An antibody against this site on a Verrucomicrobiota NERD domain-containing protein faced a mixed chemical problem: acidic side chains and exposed backbone needed polar partners, while neighbouring proline, valine and phenylalanine residues offered nonpolar surface to cover. All structures and effects on binding reported here were computed, not measured.

Target sequence: MVIESIRQFNHAVPFVPYEIHMASGEHYDVPHPDFISISPRGSFVVVIDAKERPHHLNALLIERATLLNGQKRRRLRKRP

Starting antibody Fv: VH: QVQLQESGPGLVKPSETLSLTCTVSGFSIIDSAWHWVRQAPGKGLEWLGVIIYWLGARYNTPFTSRLTISVDTSKNQFSLKLSSVTAADTAVYYCARSEERAFQHWGQGTLVTVSS VL: EIVLTQSPDFQSVTPKEKVTITCRASQSVEFLLHWYQQKPDQSPKLLIKHASELASGIPSRFSGSGSGTDFTLTINSLEAEDAATYYCQQGLELPYTFGQGTKLEIK

Modelled complex:
Amino acid sequence: MVIESIRQFNHAVPFVPYEIHMASGEHYDVPHPDFISISPRGSFVVVIDAKERPHHLNALLIERATLLNGQKRRRLRKRP
Amino acid sequence: QVQLQESGPGLVKPSETLSLTCTVSGFSIIDSAWHWVRQAPGKGLEWLGVIIYWLGARYNTPFTSRLTISVDTSKNQFSLKLSSVTAADTAVYYCARSEERAFQHWGQGTLVTVSS
Amino acid sequence: EIVLTQSPDFQSVTPKEKVTITCRASQSVEFLLHWYQQKPDQSPKLLIKHASELASGIPSRFSGSGSGTDFTLTINSLEAEDAATYYCQQGLELPYTFGQGTKLEIK
């Protein structure tokens, strides 16, 4: 299940940024585990964007989660 | 076991800069979100700010002009500097680590008194 | 800024009784509402994450419920060691905010 993959990504050490792809075609970047929270039953996910705006995502509408490559990871980070 | 330990002077004169360091063991400073939270004597908890090494710091609104949070990766530490202190800044200062925006680990706290 | 209002501010309770503490948010915090216990001269300790998830090592007599704006912490069969101040905290929006606290004392 995609939610279990998201849980595994959130707990990885070192953490690797990833992208959530919605069935609608929208994408949400998760640059750090503090920018995503999974509801207790796994039915919703709250992703917080770079402007600190929360996005409520229905777990049934999450198509996939994809680890970002090194080029994309560097673009999300503000330090070397 | 993740452990956080605050250190710094317990007494600071008014108008000077309060400076604290949190030493972290059991977890890398670059891999989490690190916070300062304070508690005035007999009062509740007040969040001051957060730093994520790769993403920078964010501060509670009243402190944006005088609070700095920074990371020292070589020592696995993060720090707080609060300038122009007054008696209102007297509090126990906690460092904390968050996970999914909850404070999972806390330091023991250190009392800082602002007095002549 | 999201204000969290706890009720009651103070409660004196008898051991083995059920205790209920509420936290009301000024706007929805979804499920990002957490509970902490703080004993005198100690740092806060996470009890409940995400409204209802019991933190590791926390006794099962503690439970949490709620979503949106109304949340409850329950202590089923209070023990003497549960005398403490309890805080709710929201993690949805910066700045993170805490409730004013609920102090429990043992009769």

Antibody residues are marked HC (heavy chain) or LC (light chain) and numbered sequentially along each chain; unmarked residues belong to the target. In the starting model, HC Ser98, HC Arg101 and LC Tyr96 hydrogen-bonded to target Asp34. CDR-H2 lay against Pro31, His32 and Phe35, and CDR-L1 covered Ser37 to Pro40 and Val46. Each candidate was made from, and compared with, the working design, meaning the best found so far.

Candidate 1, combining HC D31F with LC H50F and E53I, was predicted to bind far more weakly. HC Asp31 had grazed the target's Val13 to Phe15 loop, LC His50 had hydrogen-bonded to the Ile38 backbone, and LC Glu53 had rested on Pro40. Phenylalanine cannot make that hydrogen bond, but no reliable complex was obtained and no single mutation could be blamed.

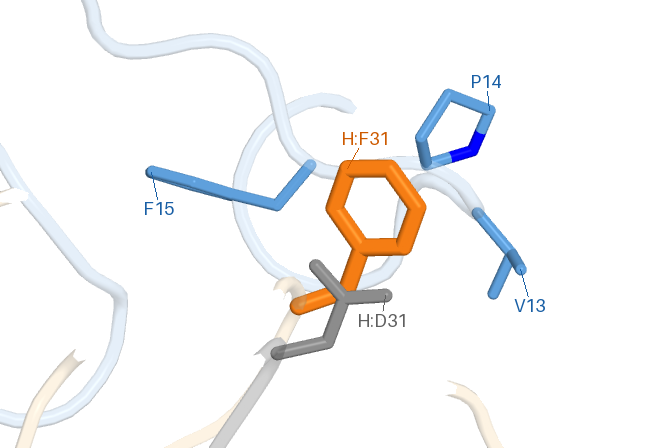
HC D31F near target Val13, Pro14 and Phe15, with the old side chain gray, the new one orange and target residues blue. The close-ups each come from a single predicted structure, whose polar contacts are dashed; the description keeps to bonds found in a majority of the models.

In candidate 2, LC F31Y and S52T sharply lowered predicted affinity. LC Phe31 had lain across Ser37 to Pro40 and Val46, whereas LC Ser52 had only brushed Pro40. The added hydroxyl may have been hard to accommodate, although the mutations were not separated and the new arrangement was uncertain.

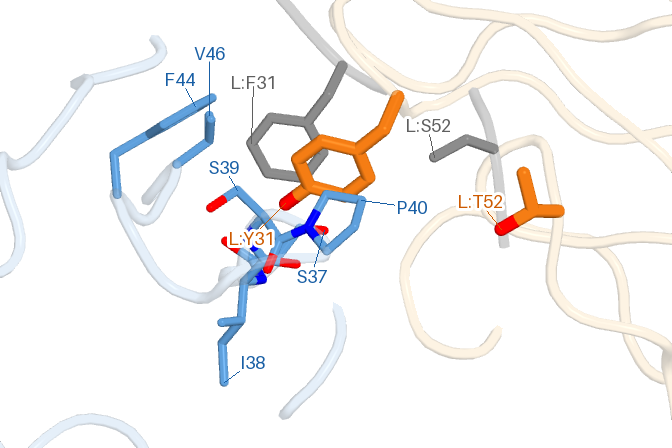
LC F31Y and S52T with target Ser37 to Pro40, Phe44 and Val46.

Candidate 3 carried HC A33L, HC S98N and LC F31S, and its predicted affinity was much lower. The small HC Ala33 and HC Ser98 had both contacted Asp34. Larger residues might have crowded that aspartate, while serine at LC 31 gave up a broad aromatic face; no dependable model distinguished these possibilities.

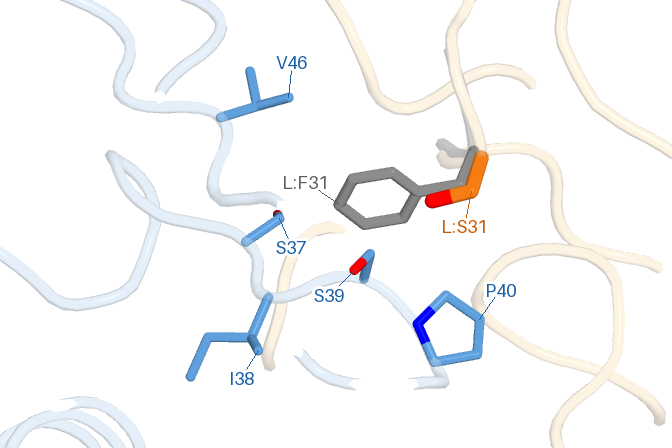
LC F31S laid onto the earlier design's pose, with target Ser37 to Pro40 and Val46.

Candidate 4, HC L55D alone, was predicted to bind far more weakly. This CDR-H2 leucine had nestled against Pro31 and Phe35. The variant could not be placed reliably, but a carboxylate would probably pay to shed water beside those nonpolar rings and gain little in return.

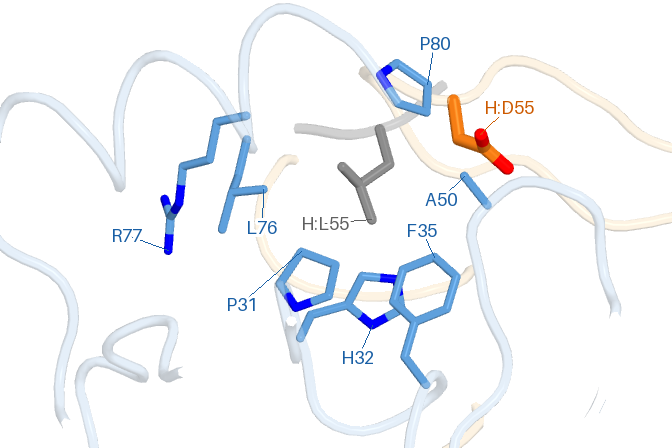
HC L55D among target residues including Pro31, His32 and Phe35.

With HC I51T, candidate 5 showed essentially unchanged predicted affinity and was not kept. Neither isoleucine nor threonine made a persistent target contact from this CDR-H2 position, which probably explained the tolerance.

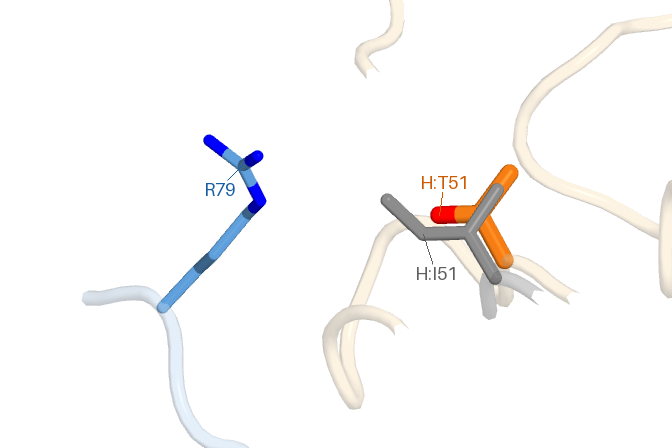
HC I51T shown with target Arg79.

Candidate 6 paired HC E100Q with LC E30H and was predicted to bind about as tightly as the working design. Where HC Glu100 had made only glancing contact, glutamine hydrogen-bonded to the Ile38 backbone and, through its own backbone, to Asp34 and Ser37. LC His30 leaned on His56 but lacked the glutamate's hydrogen bond to it and its contact with Val46. Gains and losses may have cancelled, and the starting design remained in place.

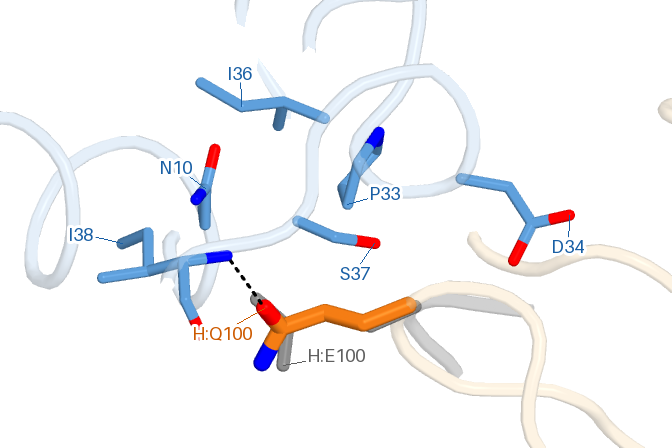
HC E100Q with target Asn10, Pro33, Asp34 and Ile36 to Ile38.

Predicted affinity fell steeply for candidate 7, HC D31G. The CDR-H1 aspartate had only skimmed Val13 to Phe15 and His32, and the variant gave no trustworthy complex. Such light contacts did not explain so large a loss.

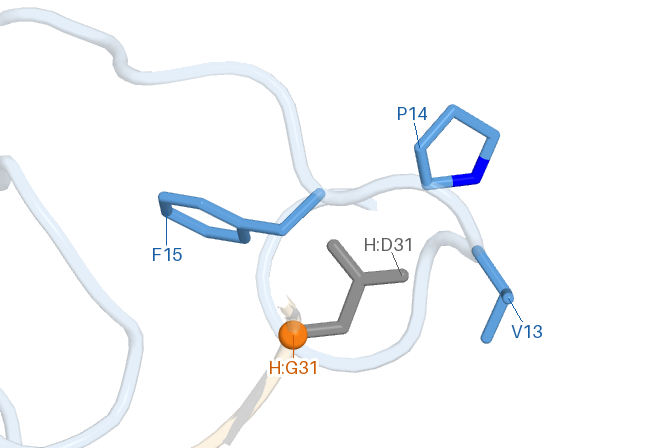
HC D31G laid onto the earlier design's pose, with target Val13, Pro14 and Phe15.

Candidate 8, HC E99Y, was predicted to bind more tightly and became the working design. The CDR-H3 glutamate had scarcely reached His11 and Asp34, whereas tyrosine packed against Asn10, His11 and Pro33 and hydrogen-bonded to His11. A ring with a polar tip appeared to suit this partly polar surface. Elsewhere, HC Glu100 gained a hydrogen bond to the Ile38 backbone, and LC His50 met Pro40.

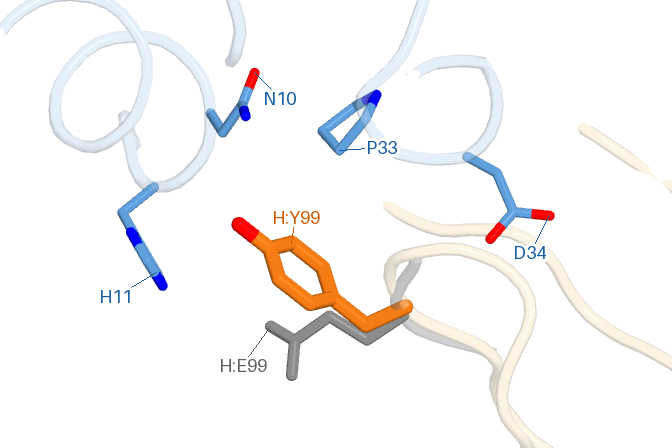
HC E99Y with target Asn10, His11, Pro33 and Asp34.

HC R101S gave candidate 9 a far lower predicted affinity. The CDR-H3 arginine had hydrogen-bonded with Asp34, lain against it and Ile48, and formed a salt bridge with Glu52. No reliable structure emerged, but serine presumably lacked the reach and charge to link these residues.

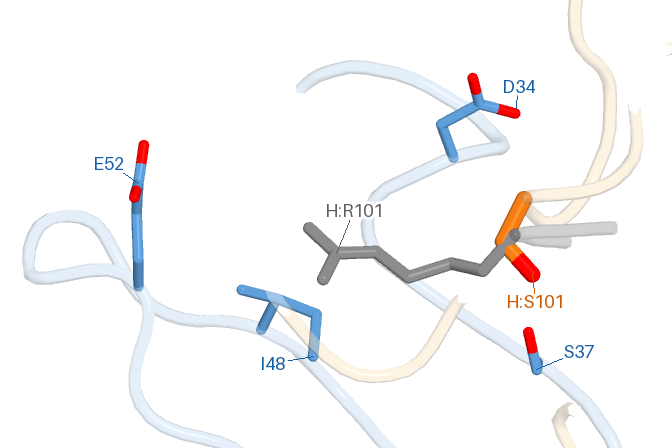
HC R101S with target Asp34, Ser37, Ile48 and Glu52.

Candidate 10, bearing HC Y53N, G56Y and S98R, was predicted to bind much more weakly. HC Tyr53 had touched Pro80, HC Gly56 had no regular partner, and HC Ser98 had hydrogen-bonded to Asp34. Arginine may have been too bulky there despite its complementary charge, though the binding geometry was unresolved and any of the mutations could have contributed.

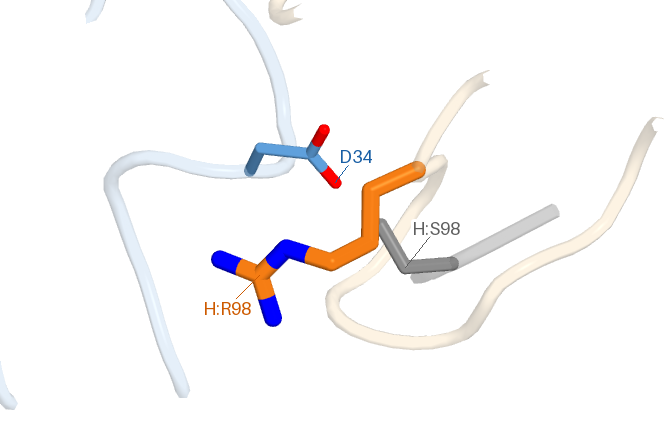
HC S98R beside target Asp34.

Candidate 11 combined HC I52S with LC E30H and E93Y; predicted affinity was higher, and all three were carried forward. LC His30 kept the packing and hydrogen bond that glutamate had made with His56 and also reached Phe44. LC Tyr93 settled on Pro54, where glutamate had made no lasting contact. HC Ser52, however, gave up the isoleucine's packing against His32 and Phe35, HC Trp54 replaced HC Leu55 on Pro31, and HC Arg58 lost its salt bridge to Glu52. The new ring contacts may have outweighed the losses, but no mutation was isolated.

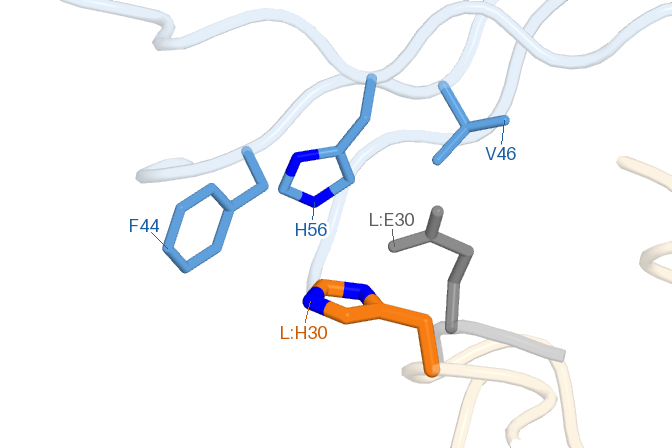
LC E30H with target Phe44, Val46 and His56.

For candidate 12, HC Y53V, E100D and R101G, predicted affinity was far lower. HC Tyr53 had engaged Arg77, HC Glu100 had hydrogen-bonded to Asp34, Ser37 and Ile38, and HC Arg101 had spanned Asp34, Ile48 and Glu52. The new contacts could not be established. Judging from candidate 9, removing the arginine may have been enough to cause the loss.

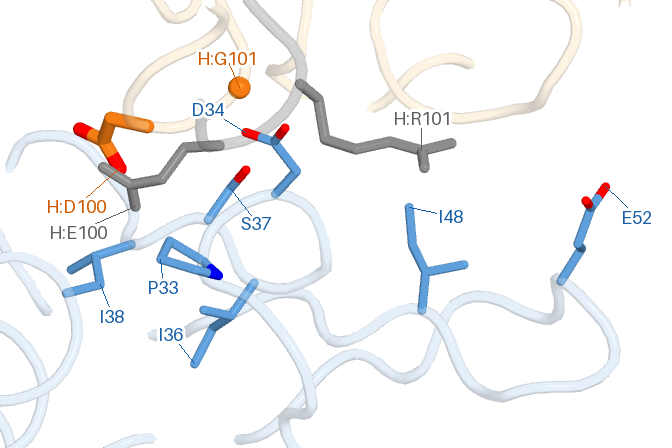
HC E100D and R101G with target residues including Asp34, Ser37, Ile38, Ile48 and Glu52.

Candidate 13, LC L92P, was predicted to bind far more weakly. Proline touched Pro54 as leucine had, so the local contact did not explain the result. Heavy-chain contacts shifted both ways: HC Arg101 gained a salt bridge to Asp34, for example, while HC Glu100 lost its hydrogen bond to Ile38. Proline's constrained backbone may have distorted CDR-L3.

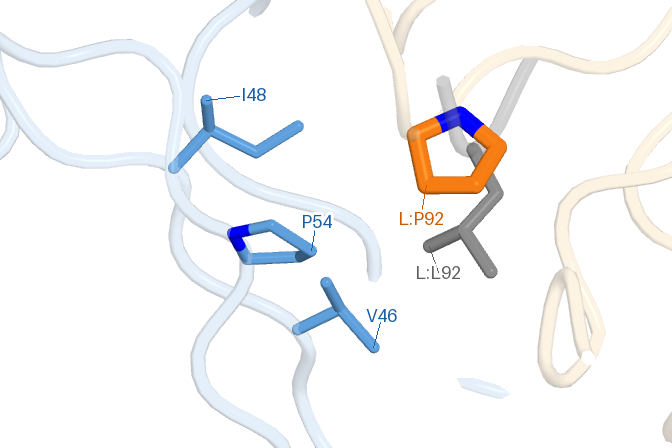
LC L92P with target Val46, Ile48 and Pro54.

LC F31T greatly reduced the predicted affinity of candidate 14. Phenylalanine had covered Ser37 to Pro40 and Val46, a surface probably too wide for a short, polar threonine. The variant had no well-defined placement on the target.

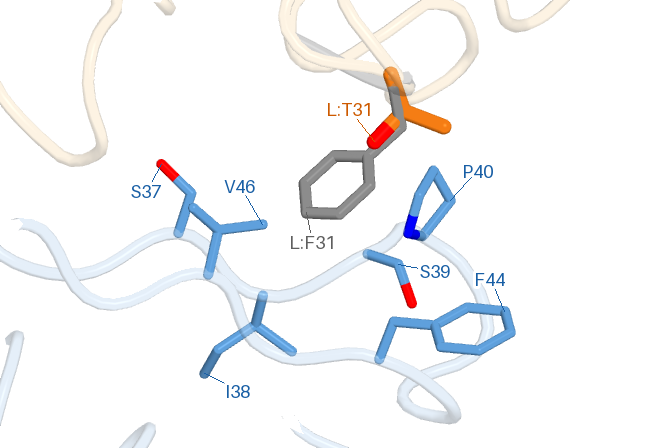
LC F31T laid onto the earlier design's pose, with target Ser37 to Pro40, Phe44 and Val46.

Candidate 15, LC H30I, left predicted affinity about level, and the working design kept histidine. Isoleucine preserved the contact with Phe44 but lost those with His56, while HC Tyr53 gained a backbone hydrogen bond with Lys78. The hydrogen bond to His56 therefore seemed dispensable, or at least readily offset.

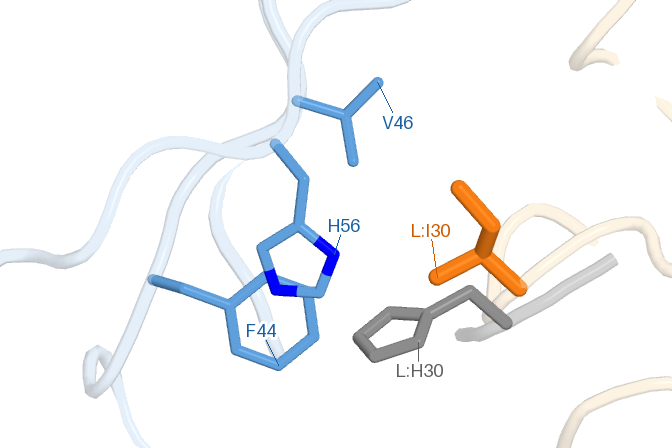
LC H30I with target Phe44, Val46 and His56.

Candidate 16, LC F31L, was predicted to bind much more weakly. Leucine retained nonpolar character opposite Ser37 to Pro40 and Val46, yet gave no credible complex. Together with the tyrosine, serine and threonine variants, this suggested a need for the size and flat shape of an unsubstituted phenyl ring.

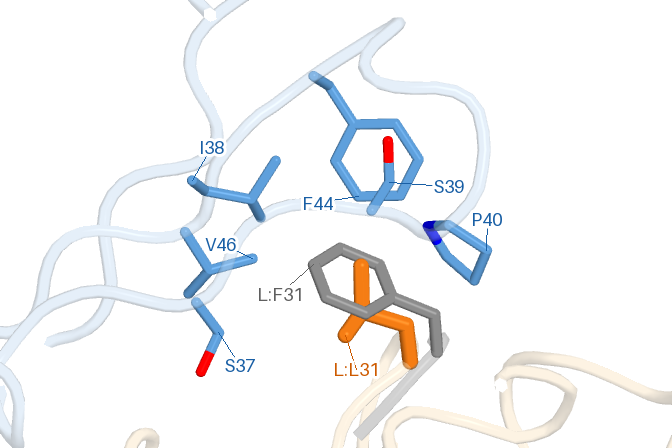
LC F31L with target Ser37 to Pro40, Phe44 and Val46.

Predicted affinity rose with HC S32G, and candidate 17 became the working design. Serine and glycine both merely brushed His32, so the effect was probably indirect, perhaps through a more adaptable CDR-H1. HC Asp31 gained packing against Pro14, HC Trp54 exchanged Pro31 for Arg79, and HC Leu55 returned to Pro31, although HC Tyr53 lost its packing against Arg77.

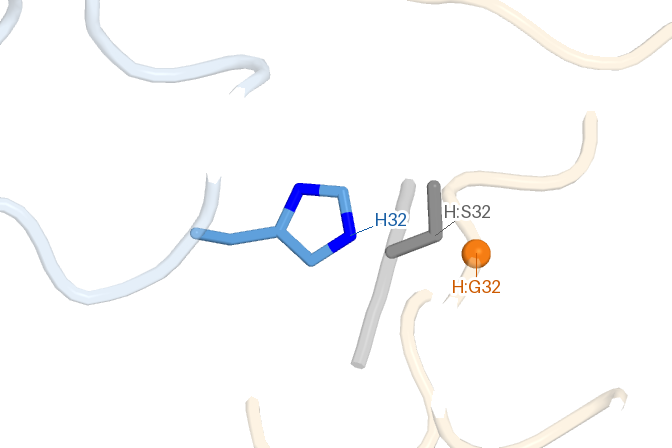
HC S32G beside target His32.

Candidate 18, with HC S52I and A102H, was predicted to bind more tightly, and both mutations were kept. Restored HC Ile52 again pressed against His32 and Phe35, where serine had hardly reached His32. Neither alanine nor histidine at HC 102 held a steady target contact. The recovered packing was thus the likelier cause, though the mutations were not tested separately.

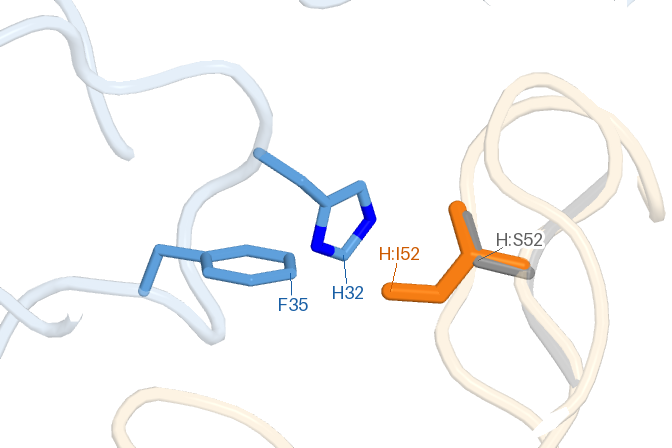
HC S52I with target His32 and Phe35.

Candidate 18 was the best design overall, with a confidently modelled interface and a predicted affinity far higher than at the start. Its net mutations were HC S32G, E99Y and A102H, and LC E30H and E93Y.

Final antibody Fv: VH: QVQLQESGPGLVKPSETLSLTCTVSGFSIIDGAWHWVRQAPGKGLEWLGVIIYWLGARYNTPFTSRLTISVDTSKNQFSLKLSSVTAADTAVYYCARSYERHFQHWGQGTLVTVSS VL: EIVLTQSPDFQSVTPKEKVTITCRASQSVHFLLHWYQQKPDQSPKLLIKHASELASGIPSRFSGSGSGTDFTLTINSLEAEDAATYYCQQGLYLPYTFGQGTKLEIK

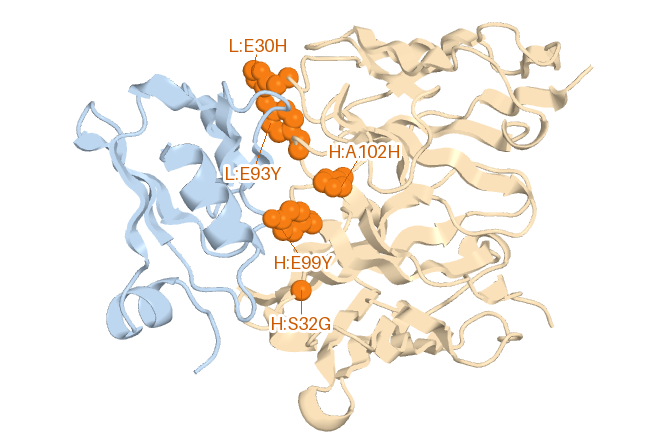
The whole final complex, with the target pale blue, the antibody pale orange and side chains that differ from the start as orange spheres.

Taken together, the predictions favored a polar centre flanked by closely fitted nonpolar side chains. At the centre, target Asp34 was met by small residues at HC 33 and 98, by LC Tyr96, and by the long, positive HC Arg101, which also reached Glu52. On the flanks, the models preferred phenylalanine at LC 31 over Ser37 to Pro40, tyrosine at HC 99 against Asn10, His11 and Pro33, and aliphatic residues at HC 55 and probably HC 52 against Phe35. Aspartate at HC 31 and glycine at HC 32 were favored for less direct reasons, rings at LC 30 and 93 were supported only as part of a combination, and LC 30 also accepted isoleucine. The predictions argued against replacing LC Phe31, shortening HC Arg101, or placing aspartate at HC 55, glycine at HC 31 or proline at LC 92, and, less certainly, against adding bulk around target Asp34.